Engineer: The target is the bacterial transcriptional activator and DNA repair enzyme AdaA, or a portion of it: MKRITIDSLSDQFDIPTSTLKRCFKGVYGTTIHHYLKECRINAAKHLLQESDQSILEIANAVGYENGSKFTSAFKEATGVTPSDYRKV

The starting design is a 65-residue minibinder: MSEAELYRRLFEAYAVLMEAGVPSEEDIERFRRFAEEIARRFGDLEPARAARRIVRRLRERRRRQ

In silico complex, binder last:
């Protein structure tokens, strides 16, 4: 799931990005950006519980450029750091 | 581009998004309903047929989450 972007979908399917975003929100009630973030965080939760990968390895696997951005996004979404999530 | 073709392309794009992650049951159901709407509005049955297979895979993936 690592490299899906709005721009890549726009190019692949020849749909303007504005149309993709607008129609997605109409169908799903949330933005594509929010959906992708949720998907990345959910994948990270799985890897944290089911693997021995480091926090940095998991961040890269789910599409974050660096561990700091991943940790901030994970904490924002779940209320805890990835390290703390793994302990439970 | 016709409205029918636009919706077919939207279905395909959203299928890629759904398959890329582990969507909630609510998102899966909205995806399924979108495919059914295309059949109803435009008579194009392929998205609904494809969505049935995709929804099965997504629900199986959710159970293993």
């Amino acid at each position: 799931m690592k490299r899906i972007t709005i721009d890549s979908l726009s190019d692949q399917f020849d749909i303007p990005t504005s149309t993709l975003k607008r129609c997605f929100k109409g169908v799903y009630g949330t933005t594509i950006h929010h959906y992708l973030k949720e998907c990345r965080i959910n994948a990270a939760k799985h890897l944290l519980q089911e693997s021995d990968q480091s926090i940095l390895e998991i961040a890269n696997a789910v599409g974050y450029e660096n561990g700091s951005k991943f940790t901030s996004a994970f904490k924002e979404a779940t209320g805890v750091t990835p390290s703390d999530y793994r302990k439970v | 581009m016709s409205e029918a073709e636009l919706y077919r392309r939207l279905f395909e794009a959203y299928a890629v998004l759904m398959e890329a992650g582990v969507p909630s049951e609510e998102d899966i159901e909205r995806f399924r309903r979108f495919a059914e709407e295309i059949a109803r509005r435009f008579g194009d049955l392929e998205p609904a047929r494809a969505a049935r297979r995709i929804v099965r895979r997504l629900r199986e993936r959710r159970r293993r989450q």

How does it sit?

Analyst: Its first helix lays L10, A13, Y14, V16, L17 and M18 across a largely hydrophobic target surface that includes F13, I15, F24, Y28 and Y35. Binder R9 forms a salt bridge with target D14, and the second helix covers target V27 and Y28. All structures and outcomes here are computed predictions, plausible but not verified by measurement.

Engineer: What does L10F do to the binder?

Analyst: It is predicted to bind far worse. Leucine fits among target I15, L20 and C23, and the mutant has no reliable placement. The ring is probably too bulky there.

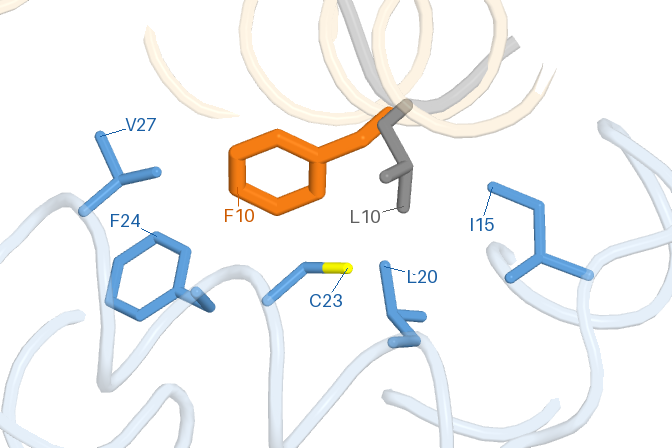
L10F beside target I15, L20, C23, F24 and V27, with the old side chain gray, the new one orange and target residues blue. Only one of the repeated predictions is pictured each time, with dashes for its possible hydrogen bonds; the text goes by what most predictions agree on, which may be fewer bonds.

Engineer: And R30A/F34E?

Analyst: A large predicted loss. In the parent, R30 lies against target Y28 and hydrogen-bonds to its backbone, while F34 covers target V27. The mutant cannot be placed with confidence. Shortening the arginine or putting charge beside valine could each be responsible.

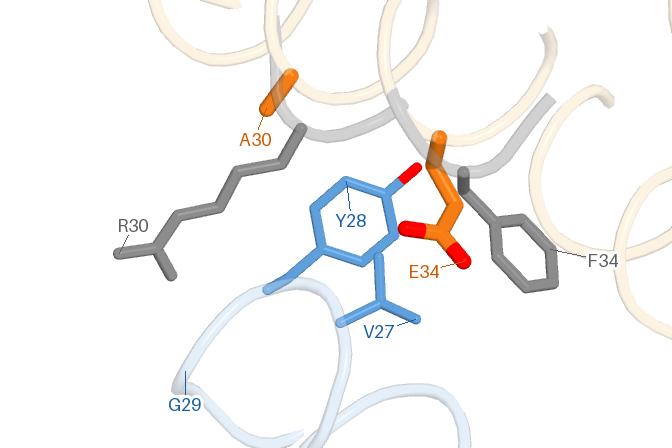
R30A/F34E near target V27, Y28 and G29.

Engineer: How about R9L/P23R?

Analyst: It scores far below the parent, with no convincing pose. Leucine cannot reproduce R9's salt bridge or its hydrogen bond to the backbone of target D14. Binder P23, which rests on target Y35, changes too, so the blame is unclear.

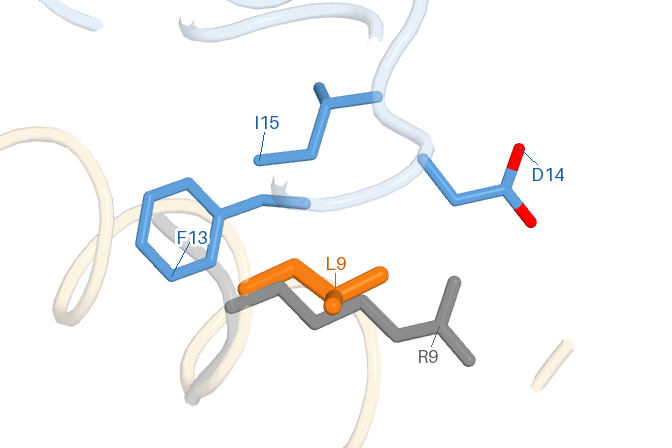
R9L laid onto the parent's pose, near target F13, D14 and I15.

Engineer: What about M1H/M18W?

Analyst: That is expected to hurt badly, and the binding mode becomes uncertain. Binder M1 only grazes target D14, whereas M18 sits against target Y28 and Y35. Crowding by tryptophan seems the likelier cause, though it is not isolated.

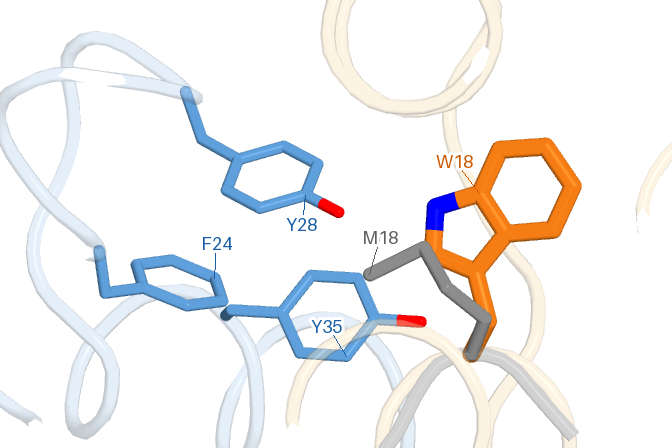
M18W laid onto the parent's pose, near target F24, Y28 and Y35.

Engineer: And R9W alone?

Analyst: Predicted binding is far worse, and no dependable pose emerges. Tryptophan is bulky and has no charge to offer target D14. As a single mutation, this points directly to the importance of binder position 9.

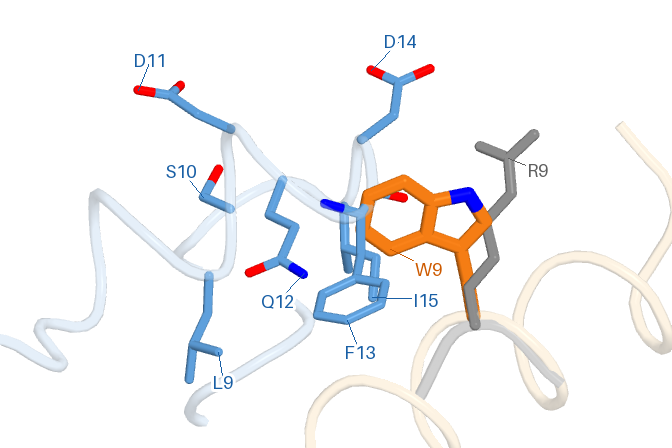
R9W laid onto the parent's pose, with target residues L9 through I15.

Engineer: What happens with L6E/R9I?

Analyst: A large predicted loss, with the binder's placement unresolved. Isoleucine cannot pair with target D14, and glutamate puts charge where L6 meets target T19. Either may contribute.

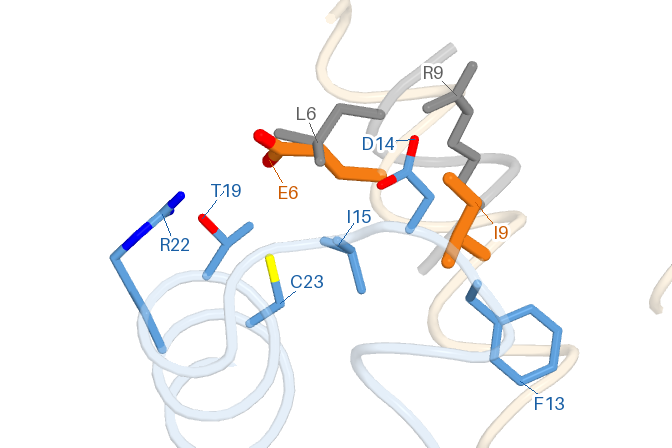
L6E/R9I near target D14, I15, T19 and R22.

Engineer: And E12D/Y14F?

Analyst: This mutant is predicted to bind better and becomes the parent. Binder residue 12 still touches target F13. F14 gives up tyrosine's hydrogen bonds to the backbone of target L20 and F24, but keeps the contacts with target C23, F24 and Y28 and adds V27, which binder R30 now meets too. A plain ring may suit this greasy patch better, though the two mutations are not separated.

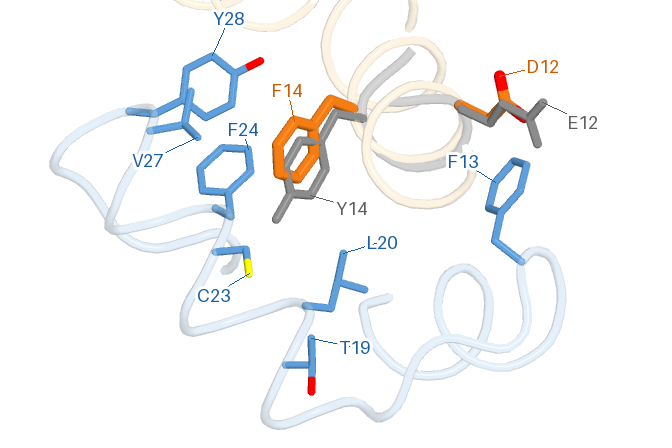
E12D/Y14F with target F13, L20, C23, F24, V27 and Y28.

Engineer: What does D12R/A20L do?

Analyst: It is expected to help, and both mutations carry forward. Alanine scarcely reaches target M1, I4 and C39, while the longer leucine settles against them. R12 keeps the contact with target F13. The added hydrophobic coverage is a plausible reason, but the charge reversal could also matter.

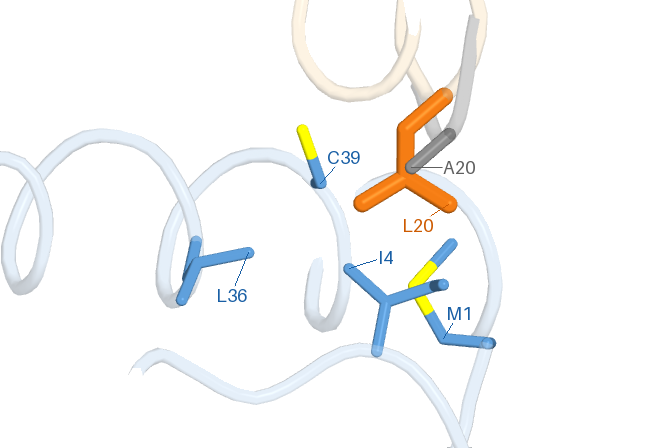
A20L among target M1, I4, L36 and C39.

Engineer: How does P23Y fare?

Analyst: It scores below the parent. Tyrosine, like proline in this parent, only brushes target Y35. Binder V22 gains a backbone hydrogen bond to Y35 and contacts with target E38 and C39, but binder M18 loses touch with Y35. That trade may be unfavorable.

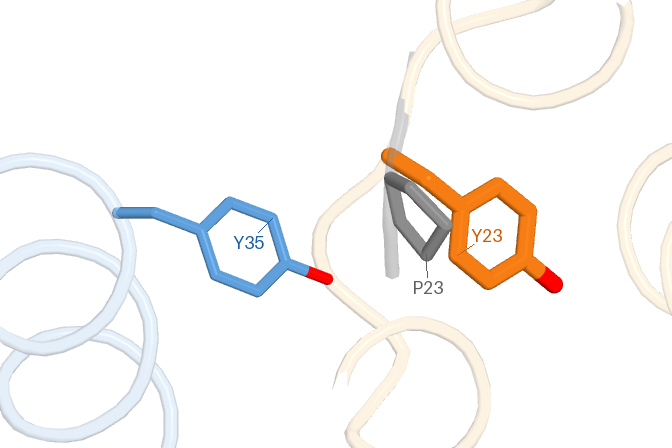
P23Y beside target Y35.

Engineer: And V16I?

Analyst: Predicted binding is about unchanged, so valine stays. Isoleucine keeps target L9 and F13 and adds I4, and binder R9 picks up target F13, without evident benefit.

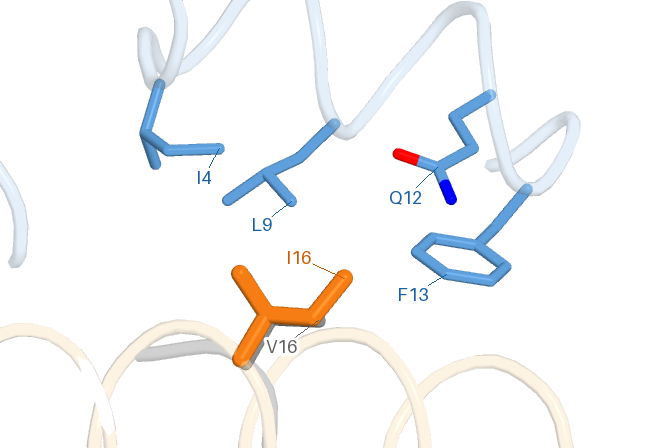
V16I near target I4, L9, Q12 and F13.

Engineer: What about D27R?

Analyst: A predicted gain, and the mutant becomes the parent. Aspartate touches only target Y28. Arginine keeps that contact, lies along target Y35, hydrogen-bonds to T30 and forms a salt bridge with E38. Its length and positive charge appear to suit this polar edge of the target.

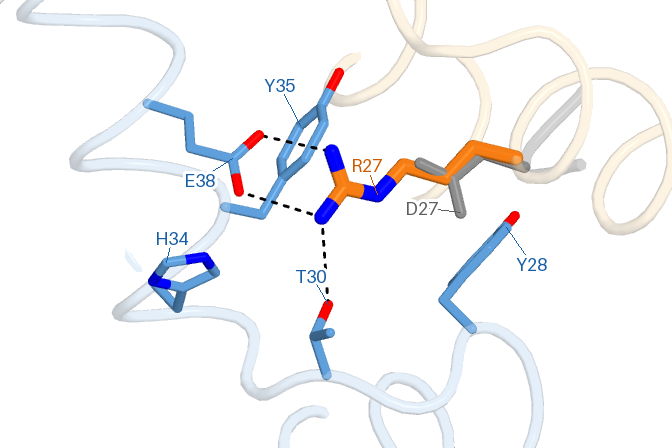
D27R with target Y28, T30, H34, Y35 and E38.

Engineer: And V16L?

Analyst: It scores about level with the parent and is not kept. Leucine trades target L9 for I4 while staying on F13, and binder L10 loses its contact with target L20.

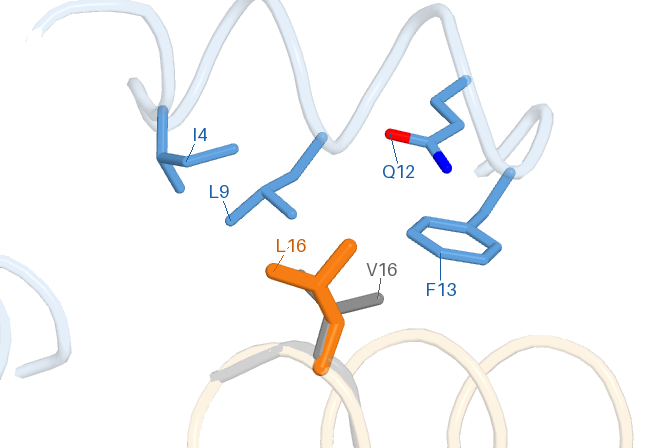
V16L near target I4, L9, Q12 and F13.

Engineer: What does V16I do now that the binder has R27?

Analyst: Again there is little predicted change, and the parent stands. The same extra contacts appear, I16 with target I4 and R9 with target F13. More contact does not necessarily improve a design.

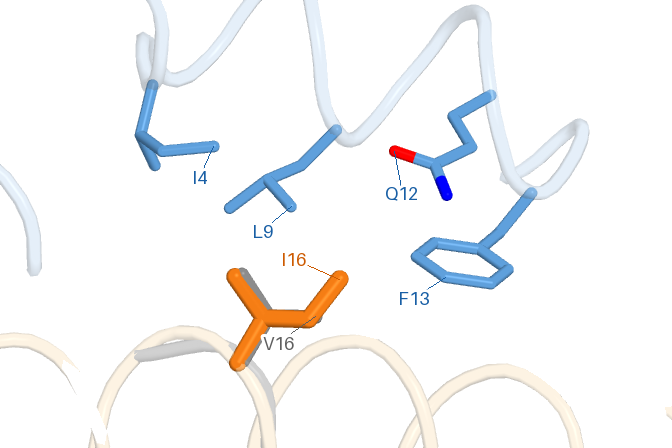
V16I beside target I4, L9, Q12 and F13.

Engineer: How about L17F/M18F?

Analyst: It is predicted to bind far worse. F17 retains target L9, F24, I32, Y35 and L36, along with the backbone hydrogen bond to Y35, and adds target L20. F18 adds target F24 to Y28 and Y35, while binder L20 loses target M1. These contacts do not explain so large a drop, though the rings may strain a snug fit.

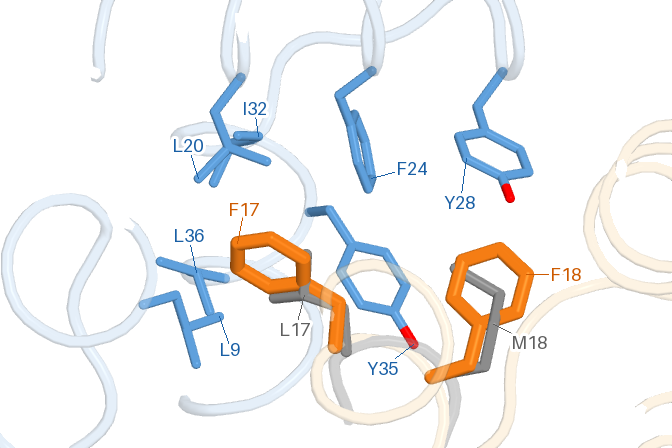
L17F/M18F among target L9, L20, F24, Y28, I32, Y35 and L36.

Engineer: And R12F/A13Y?

Analyst: That is expected to hurt greatly. Both parent residues lie against target F13, and the mutant finds no trustworthy pose. Tyrosine may not fit in alanine's space, but R12F could contribute.

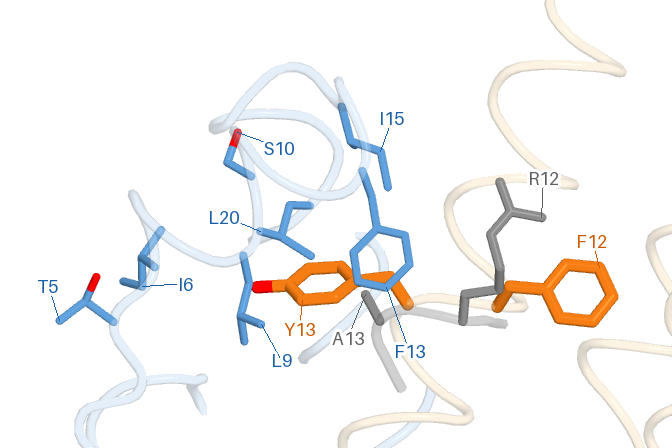
R12F/A13Y near target L9, F13, I15 and L20.

Engineer: What comes of L10I/R12D?

Analyst: The prediction is roughly neutral, so the parent remains. I10 holds target I15 and C23 but loses target L20, and D12 stays on target F13. Binder R9 gains F13, while binder L6 leaves target T19. Unless the effects cancel, position 10 accepts a similar aliphatic residue and position 12 accepts either charge.

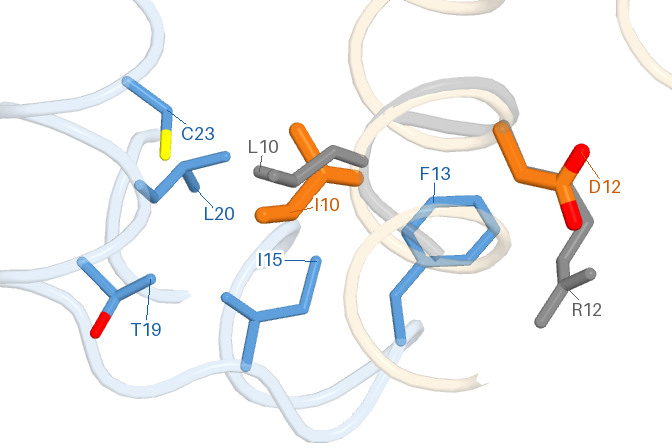
L10I/R12D with target F13, I15, T19, L20 and C23.

Engineer: And R9I/P23W?

Analyst: It scores far below the parent, with no clear binding mode. Isoleucine cannot make R9's polar bonds to target D14, which fits the other position 9 mutants. Tryptophan replaces a proline that only skims target Y35 and may carry its own cost.

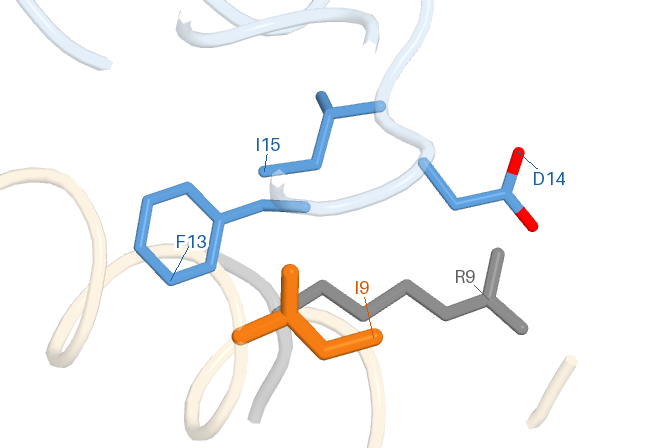
R9I near target F13, D14 and I15.

Engineer: Which design is best overall?

Analyst: The one carrying E12R/Y14F/A20L/D27R, which is predicted to bind far better than the start, with a confidently modelled interface: MSEAELYRRLFRAFAVLMELGVPSEERIERFRRFAEEIARRFGDLEPARAARRIVRRLRERRRRQ

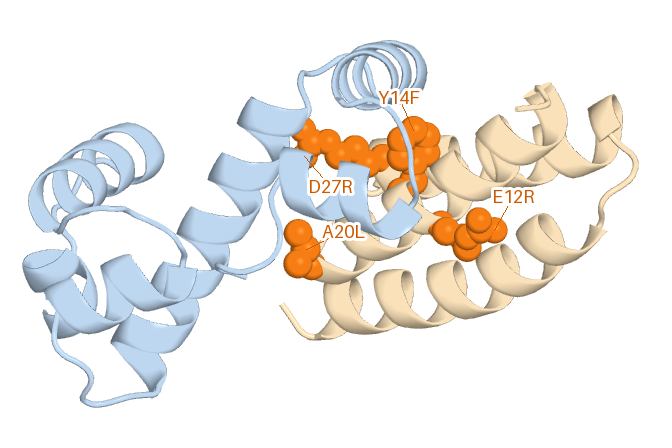
The final complex, with the target pale blue, the binder pale orange and the side chains that differ from the start as orange spheres.

Engineer: So what does this target want from a binder?

Analyst: The predictions favor a closely fitted hydrophobic face on the first helix. That means an aliphatic residue at 10 against target I15 and C23, a small one at 13 against target F13, and phenylalanine at 14 against target F24, V27 and Y28. Binder L17 and M18 meet target Y35, and leucine at 20 extends the face to target M1, I4 and C39. On the second helix, binder R30, F31 and F34 cover target V27 and Y28.

At the edges, the predictions favor arginines that reach target acids: R9 for D14 and R27 for E38. Position 16 tolerates valine, isoleucine or leucine, and position 12 appears to take either charge. They argue against replacing R9 or putting an aromatic ring at 10 or 23. Less certainly, because the evidence comes from paired mutations, they also disfavor rings at 13, 17 and 18 and the removal of R30 and F34.